# Editing a nanobody against a bacterial nucleoside phosphorylase

The target was a bacterial pyrimidine/purine nucleoside phosphorylase.

Target sequence: MEVSQFDNVSVVKKANLYFDGKCVSHTVLFPDGTRKTLGVIFPAALTFNTGAPEIMEINAGTCRVRLAGSEDWQTYGAGQQFSVPGNSSFDIEVQETLDYVCHFA

Starting nanobody, numbered sequentially rather than by an antibody scheme: EVQLVESGGGVVQPGGSLRLSCAASGFTFRLLLMSWVRQAPGKGPEWVSRISHDGGFTYYADSVKGRFTISRDNSKNTLYLQMNSLRPEDTALYYCARWLSMGGPAESSSQGTLVTVSS

The predicted pose of the binder on its target:
Amino acid sequence: MEVSQFDNVSVVKKANLYFDGKCVSHTVLFPDGTRKTLGVIFPAALTFNTGAPEIMEINAGTCRVRLAGSEDWQTYGAGQQFSVPGNSSFDIEVQETLDYVCHFA
Amino acid sequence: EVQLVESGGGVVQPGGSLRLSCAASGFTFRLLLMSWVRQAPGKGPEWVSRISHDGGFTYYADSVKGRFTISRDNSKNTLYLQMNSLRPEDTALYYCARWLSMGGPAESSSQGTLVTVSS
Repeated sequence: MEVSQFDNVSVVKKANLYFDGKCVSHTVLFPDGTRKTLGVIFPAALTFNTGAPEIMEINAGTCRVRLAGSEDWQTYGAGQQFSVPGNSSFDIEVQETLDYVCHFA
Repeated sequence: EVQLVESGGGVVQPGGSLRLSCAASGFTFRLLLMSWVRQAPGKGPEWVSRISHDGGFTYYADSVKGRFTISRDNSKNTLYLQMNSLRPEDTALYYCARWLSMGGPAESSSQGTLVTVSS
């Protein structure tokens, strides 16, 4: 079984810290000029804003998510992803430490 | 263009109250989490309070819990901070922000409004 990985990338050494360390990520830079973040969210209830549209790919853990403008919560776990429109926000409740990749459109 | 304009600061005695306002334009205010941040002279920025897009979630730093109340009026694109029982250590430049993106550090700033608590 092979471990999923990014090859031939640069990693920004300084960590991104959110909400007093409840969420931590590192920025990864690709040769084609795009970037992603790899991160962890510990159990907490948090809210994040978007600039560009985002796709949150979940590698491990469990959360539920509510997009701004919606009353509906949706549950996500390993192997699932959710999209957030740009210039918006989402609420996320993490039940089990979340391991994710954030993609930017 | 994105604009955040703070007002309501001033000089007040300990134990007094002030209400700060933040007028927003150039983005869809009702969809975003908003924050109040303060910076005392010679110190780094300190998150004071946060409020979700619809007001359903509010967050306060321990130093202000029970004394400050964050609110918003999405019909007026305005963020508020009611500050009661003010203490000298609350003296700072206060500004509103729409930071905290999954893409790393946010890049927004404003002029802020100065609050001075002194006798």

Every structure and change in binding described here was predicted, not measured.

## Mutant 1: L32Y

The binder's Leu32 rested against the target's Asn49 and Ser88. Replacing it with tyrosine gave a predicted loss, so the starting design remained the running best. The mutant had no reliable pose, but a long, rigid ring may have suited this spot less well than leucine.

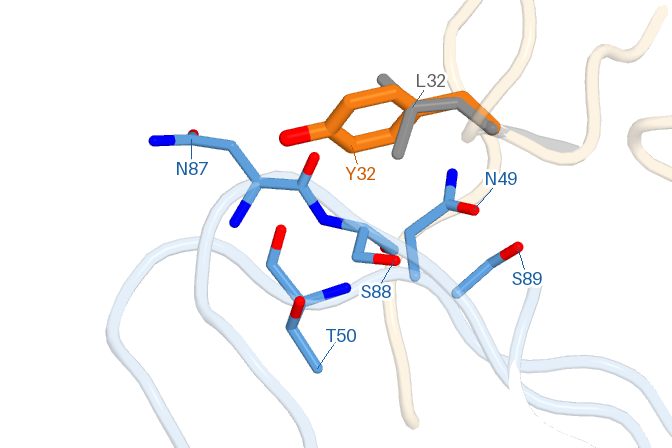
L32Y laid onto the earlier pose, with the old side chain gray, the new one orange, and target residues including Asn49, Asn87 and Ser88 blue. Dashes in these pictures mark polar contacts in a single prediction; the description keeps to bonds found in a majority of the models.

## Mutant 2: L33P and G103M

The binder's Leu33 touched target Thr47 and made a backbone hydrogen bond to Asn49, while Gly103 bonded through its backbone to target Arg35. The pair of edits was computed to be unfavorable and was dropped.

No dependable structure emerged. Proline lacks a backbone NH and methionine is less flexible in its backbone than glycine, so either could have disturbed those bonds.

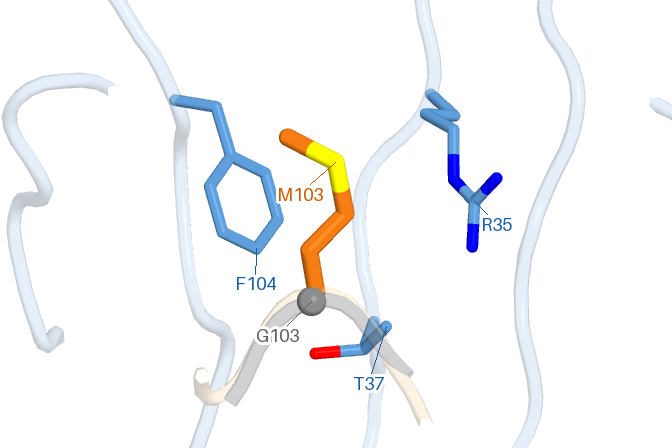
G103M with target Arg35, Thr37 and Phe104.

## Mutant 3: L31F, L32Y and L100D

In the binder, Leu31 lay against target Ala68 and bonded through its backbone to Ser89, and Leu32 met target Asn49 and Ser88. Leu100 touched target Phe19 and paired backbones with Asn49. Editing all three brought a predicted loss, and the starting design stayed.

The mutant could not be placed with confidence. L32Y had already been unfavorable alone, so the result said little about the other two edits.

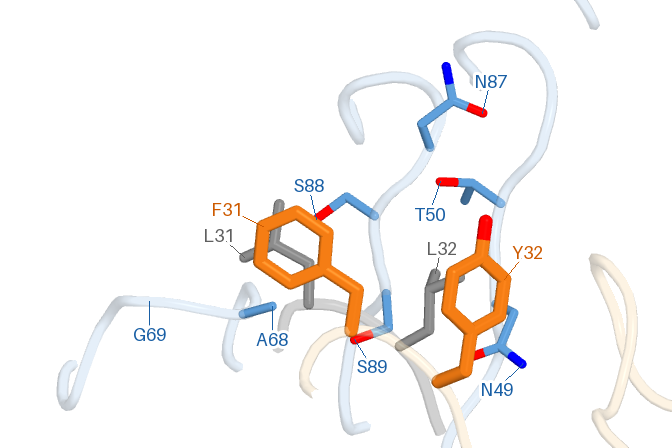
L31F and L32Y near target Asn49, Ala68, Ser88 and Ser89.

## Mutant 4: R50Y and M102F

The binder's Arg50 leaned on target Phe19. Met102 reached into a largely hydrophobic pocket formed by the target's Phe48, Glu54, Met56, Phe90 and Tyr100, with backbone bonds to Tyr18 and Thr37. A predicted gain made this mutant the running best.

Tyr50 touched both Phe19 and Thr47 on the target, whereas Phe102 only grazed Tyr18. An uncharged residue may have suited Phe19 better than arginine did, although neither edit was isolated here. The sparse contacts at 102 did not explain the gain.

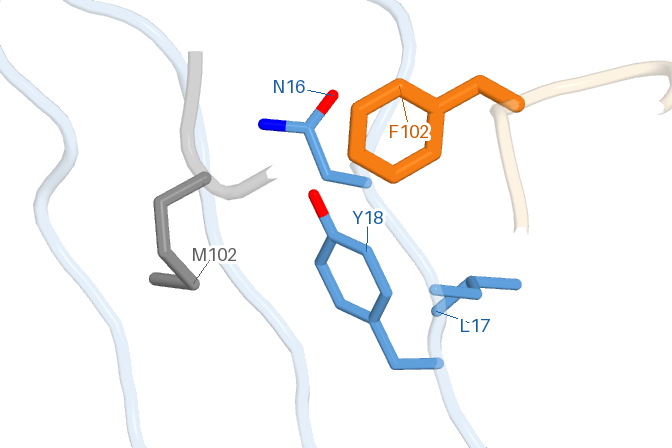
M102F near target Asn16, Leu17 and Tyr18, with the old binder laid onto the new pose.

## Mutant 5: L33A

The binder's Leu33 contacted target Thr47 with its side chain and Asn49 with its backbone. Trimming it to alanine was computed to be favorable, and the edit joined R50Y and M102F in the running best.

Ala33 gave up the Thr47 contact but kept the backbone bond, and the binder's Phe57 gained a contact with target Glu93. The smaller side chain may have let its neighbors settle closer to the target's strands.

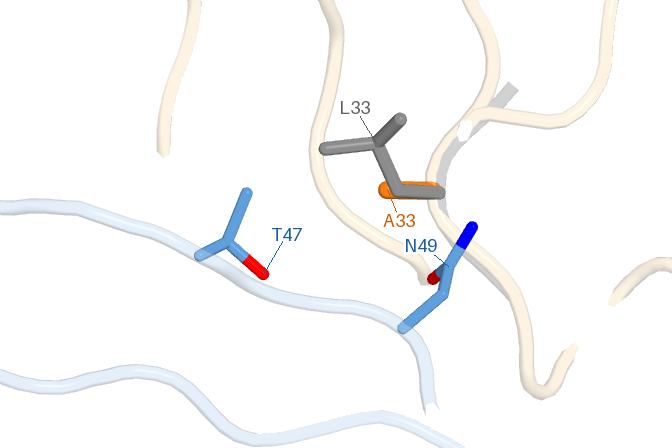
L33A beside target Thr47 and Asn49.

## Mutant 6: L32Y, H53N and F57Y

The binder's Leu32 sat against target Asn49 and Ser88, and His53 against Ala68. Phe57 spread across the target's Ala45, Leu46, Trp73, Asp91 and Glu93. The three edits produced a large predicted loss and were set aside.

There was no trustworthy pose to inspect. L32Y was a plausible contributor, given its earlier result, but the loss could not be divided among the edits.

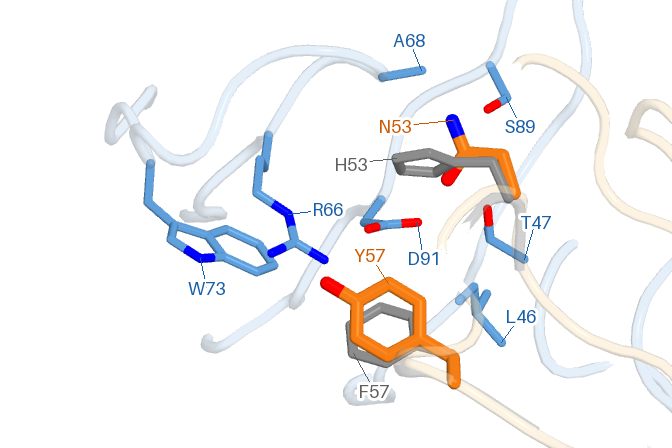
F57Y and H53N laid onto the earlier pose, near target Ala68, Trp73 and Asp91.

## Mutant 7: F102M

In the model of the running best, the binder's Phe102 now occupied the pocket, touching the target's Tyr18, Cys23, Phe48, Met56, Phe90, Tyr100 and Cys102. Restoring methionine left predicted binding essentially unchanged, and phenylalanine was retained.

Met102 filled much the same space and made backbone bonds to target Tyr18 and Thr37, while the binder's Gly104 gained one to Tyr18. Either large hydrophobic residue seemed acceptable, which pointed to R50Y as the likelier source of mutant 4's gain.

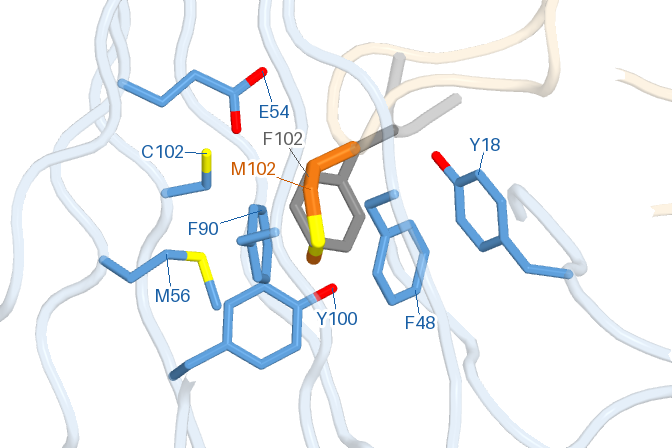
F102M among target Tyr18, Phe48, Met56, Phe90 and Tyr100.

## Mutant 8: L31I, Y59V and F102A

The binder's Leu31 engaged target Ala68 and Ser89, and Phe102 filled the pocket. Tyr59 touched target Phe19 and Ala45 and hydrogen-bonded to the backbone of Ala45 and Leu46. This combination was computed to be strongly unfavorable, so none of it was kept.

Its pose was uncertain. Alanine would have left the pocket mostly empty, and the two beta-branched replacements may have fitted poorly, but these effects were not separated.

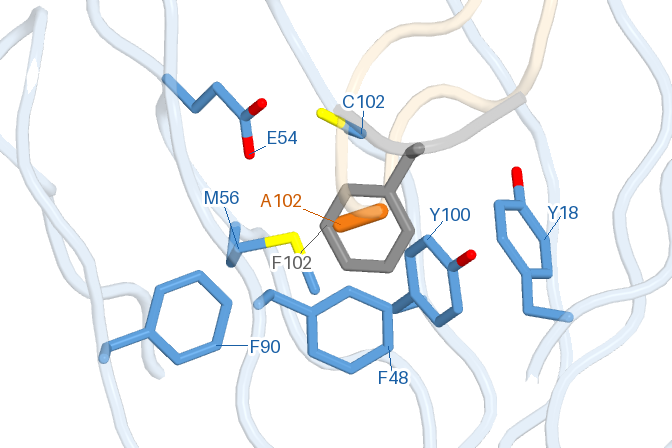
F102A with target Tyr18, Phe48, Met56 and Phe90.

## Mutant 9: L32Y and Y50R

The binder's Leu32 met target Asn49 and Ser88, while Tyr50 touched target Phe19 and Thr47 and bonded to the Thr47 backbone. A large predicted loss followed the two edits, leaving the running best as it was.

Tyr32 lay against target Asn49 and Asn87 and bonded to the latter's backbone. Arg50 preserved tyrosine's contacts, and the binder's Phe57 lost target Leu46. These modest shifts did not explain so large a loss, though its direction agreed with mutants 1 and 4.

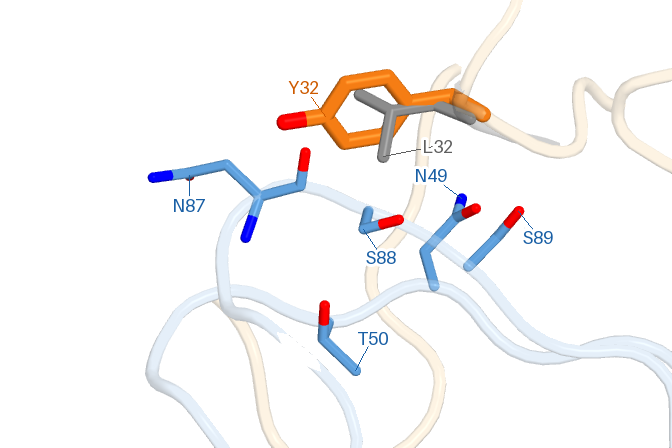
L32Y beside target Asn49, Asn87 and Ser88.

## Mutant 10: L32Y and F102P

These edits replaced the binder's Leu32, next to target Asn49 and Ser88, and Phe102, which sat in the pocket with a backbone bond to target Tyr18. They were computed to be unfavorable and were discarded.

Tyr32 again bonded to target Asn87. Pro102 touched only target Phe48 and lacked the Tyr18 bond. Poorer pocket filling may have mattered, but L32Y alone could also have accounted for a loss.

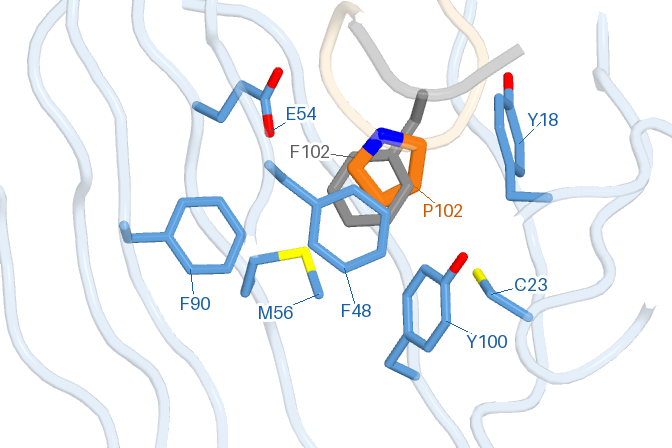
F102P with target Tyr18, Phe48, Met56 and Tyr100.

## Mutant 11: A33D

The only contact of the binder's Ala33 was its backbone bond to target Asn49. Aspartate here caused a large predicted loss, so alanine stayed.

No convincing pose was found. Pressing a carboxylate against the target's strand would probably strip away its water without supplying a positive partner. Together with L33A, this suggested a preference for a small, neutral side chain.

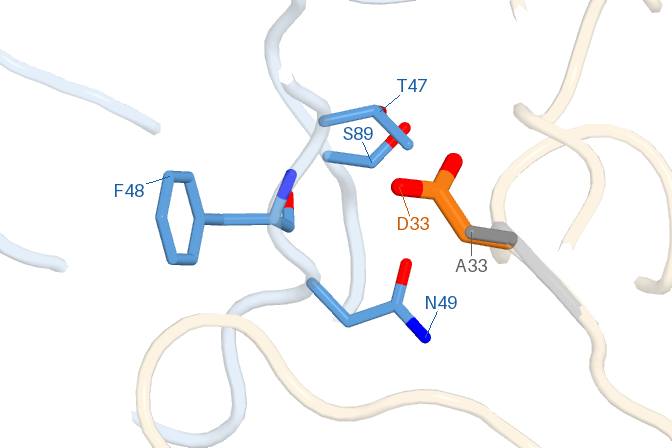
A33D laid onto the earlier pose, near target Thr47, Phe48, Asn49 and Ser89.

## Mutant 12: L31V and Y59I

The binder's Leu31 touched target Ala68 and bonded to Ser89. Tyr59 lay on target Phe19 and Ala45, bonding to the backbone of Ala45 and Leu46. The result of editing both was a predicted loss, and the running best held.

Val31 kept a bond to Ser89 but lost Ala68, perhaps because it was too short. Ile59 touched Phe19 and Leu46 without hydrogen bonds. Elsewhere, the binder's Trp47 met target Asp20, and Tyr50 stopped packing against Thr47. Either edit could have been responsible.

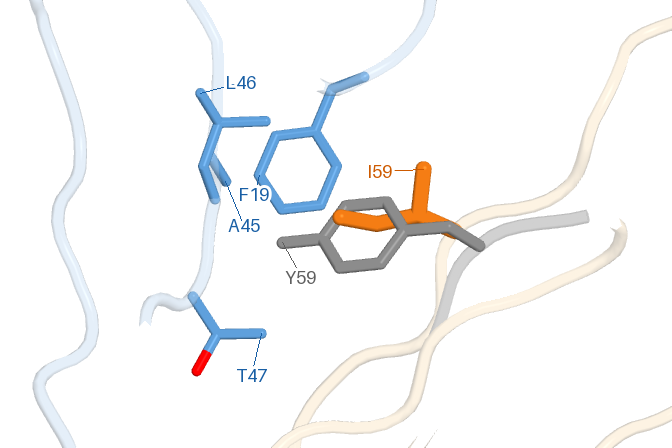
Y59I with target Phe19, Ala45, Leu46 and Thr47.

## Mutant 13: Y59T

Here the binder's Tyr59, with its contacts to target Phe19, Ala45 and Leu46, was edited alone. Threonine was computed to be roughly neutral and was not carried forward.

Thr59 made no persistent contact with the target, and the binder's Phe57 lost target Glu93. Tyrosine's interactions apparently added little net benefit, perhaps because its hydrogen bonds merely replaced bonds to water. That shifted some suspicion toward the other edits in mutants 8 and 12.

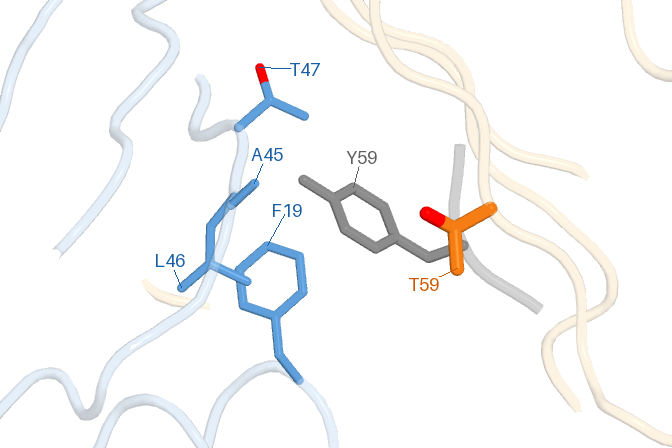
Y59T near target Phe19, Ala45, Leu46 and Thr47.

## Mutant 14: Y50M, H53N and F57Y

The binder's Tyr50 contacted target Phe19 and Thr47, His53 touched Ala68, and Phe57 covered the target patch around Trp73, Asp91 and Glu93. Together the edits gave a predicted gain, and all three entered the running best.

Met50 kept only Phe19, and Asn53 still touched Ala68. Tyr57 lost Leu46 but added a hydrogen bond to Glu93, while the binder's Phe102 lost target Cys102. Pairing a hydroxyl with a carboxylate plausibly helped, though no edit was isolated. Mutant 6 shared H53N and F57Y, so its loss probably depended on having tyrosine at 32, at 50, or at both.

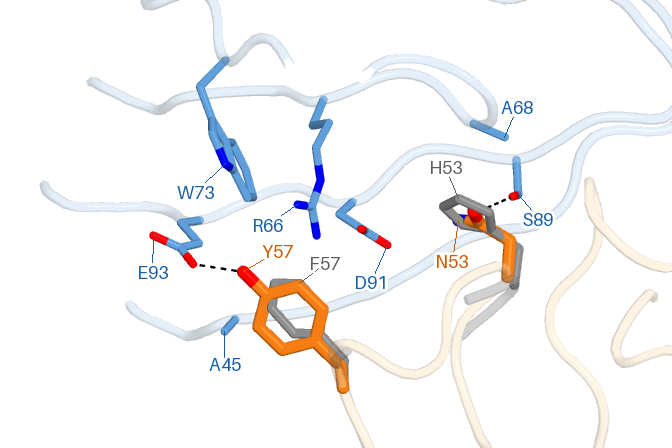
F57Y and H53N with target Ala68, Trp73, Asp91 and Glu93.

## Mutant 15: L31H and M50Q

The binder's Leu31 rested on target Ala68 while bonding to Ser89, and Met50 lay against target Phe19. The two polar replacements were computed to be strongly unfavorable, and neither was adopted.

His31 kept a bond to Ser89 but lost Ala68. Gln50 still touched Phe19 and bonded to the Thr47 backbone. The binder's Asn53 and Tyr57 lost packing against target Ala68 and Glu93, respectively, and Phe102 shifted from target Tyr18 toward Met56 and Tyr100. Making these hydrophobic contacts polar may have unsettled the wider interface.

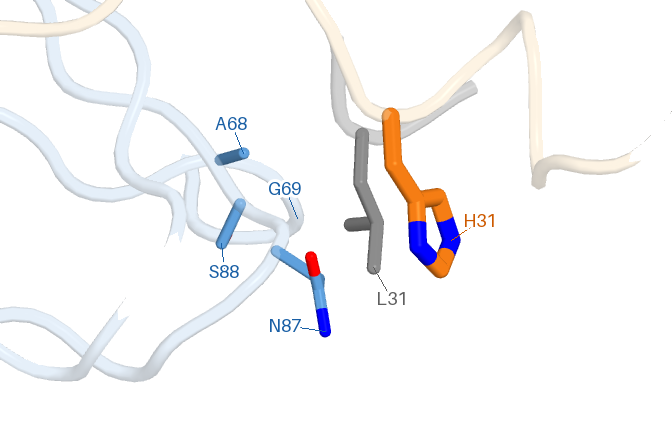
L31H near target Ala68, Gly69, Asn87 and Ser88.

## Mutant 16: Y59L and F102Y

In the running best, Tyr59 touched target Phe19, Leu46 and Thr47 and bonded to the Ala45 backbone. Phe102 now lay against target Asn16 and Tyr18. Editing both led to a large predicted loss, and the mutant was dropped.

Leu59 retained only Phe19, and Tyr102 made just a backbone bond to Tyr18. The binder's Met50 gained target Thr47, but its Asp54 lost a salt bridge to target Arg66. Since Y59T had been tolerated, the added hydroxyl at 102 or the broken bridge may have mattered more than removing Tyr59.

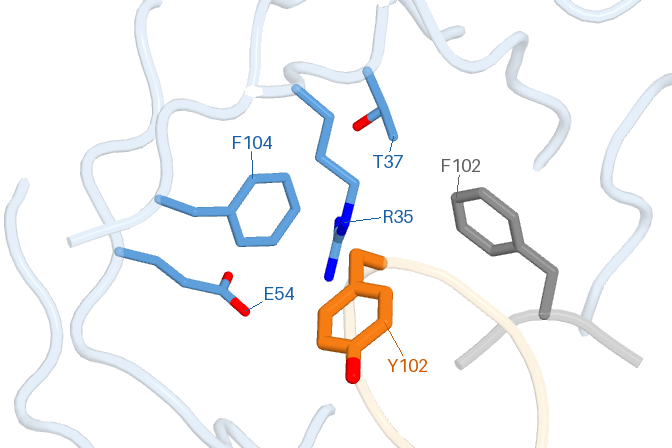
F102Y near target Arg35, Thr37, Glu54 and Phe104, with the old binder laid onto the new pose.

## The overall best: L33A, R50M, H53N, F57Y and M102F

Mutant 14 finished as the best design, with a large predicted gain over the start and moderate confidence in its modelled interface.

Final sequence: EVQLVESGGGVVQPGGSLRLSCAASGFTFRLLAMSWVRQAPGKGPEWVSMISNDGGYTYYADSVKGRFTISRDNSKNTLYLQMNSLRPEDTALYYCARWLSFGGPAESSSQGTLVTVSS

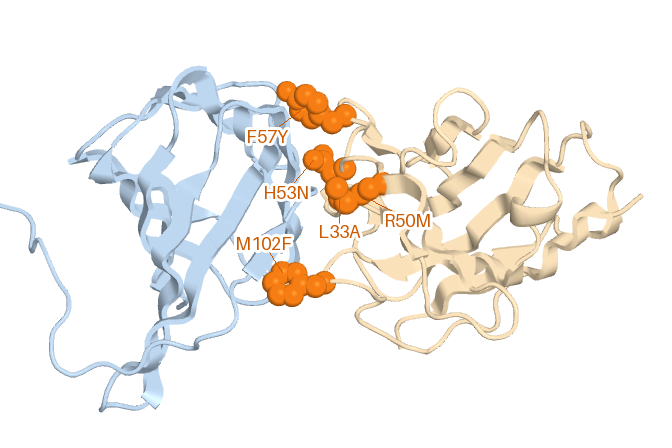
The whole final complex, with the target pale blue, the binder pale orange, and side chains that differ from the start as orange spheres.

## What the predictions favored

The modelled interface rested on backbone bonds from the binder's Leu31 to target Ser89, and from Ala33 and Trp99 to target Asn49. Around these, the predictions favored leucine at 32 and a small, neutral residue at 33. Leucine also seemed preferable at 31, although it was never edited alone.

At binder position 50, tyrosine or methionine appeared to suit target Phe19. The favored combination joined Met50 with Asn53 against target Ala68 and Tyr57 against Trp73 and Glu93, alongside the salt bridge from Asp54 to target Arg66. Position 102 accepted a large hydrophobic side chain, phenylalanine or methionine, though its placement varied between models. Position 59 tolerated threonine despite the lost contacts.

The clearest things to avoid were tyrosine at 32 and aspartate at 33, each computed to be unfavorable alone. With less certainty, because other edits accompanied them, the predictions also argued against proline at 33, arginine or glutamine at 50, and alanine, proline or tyrosine at 102.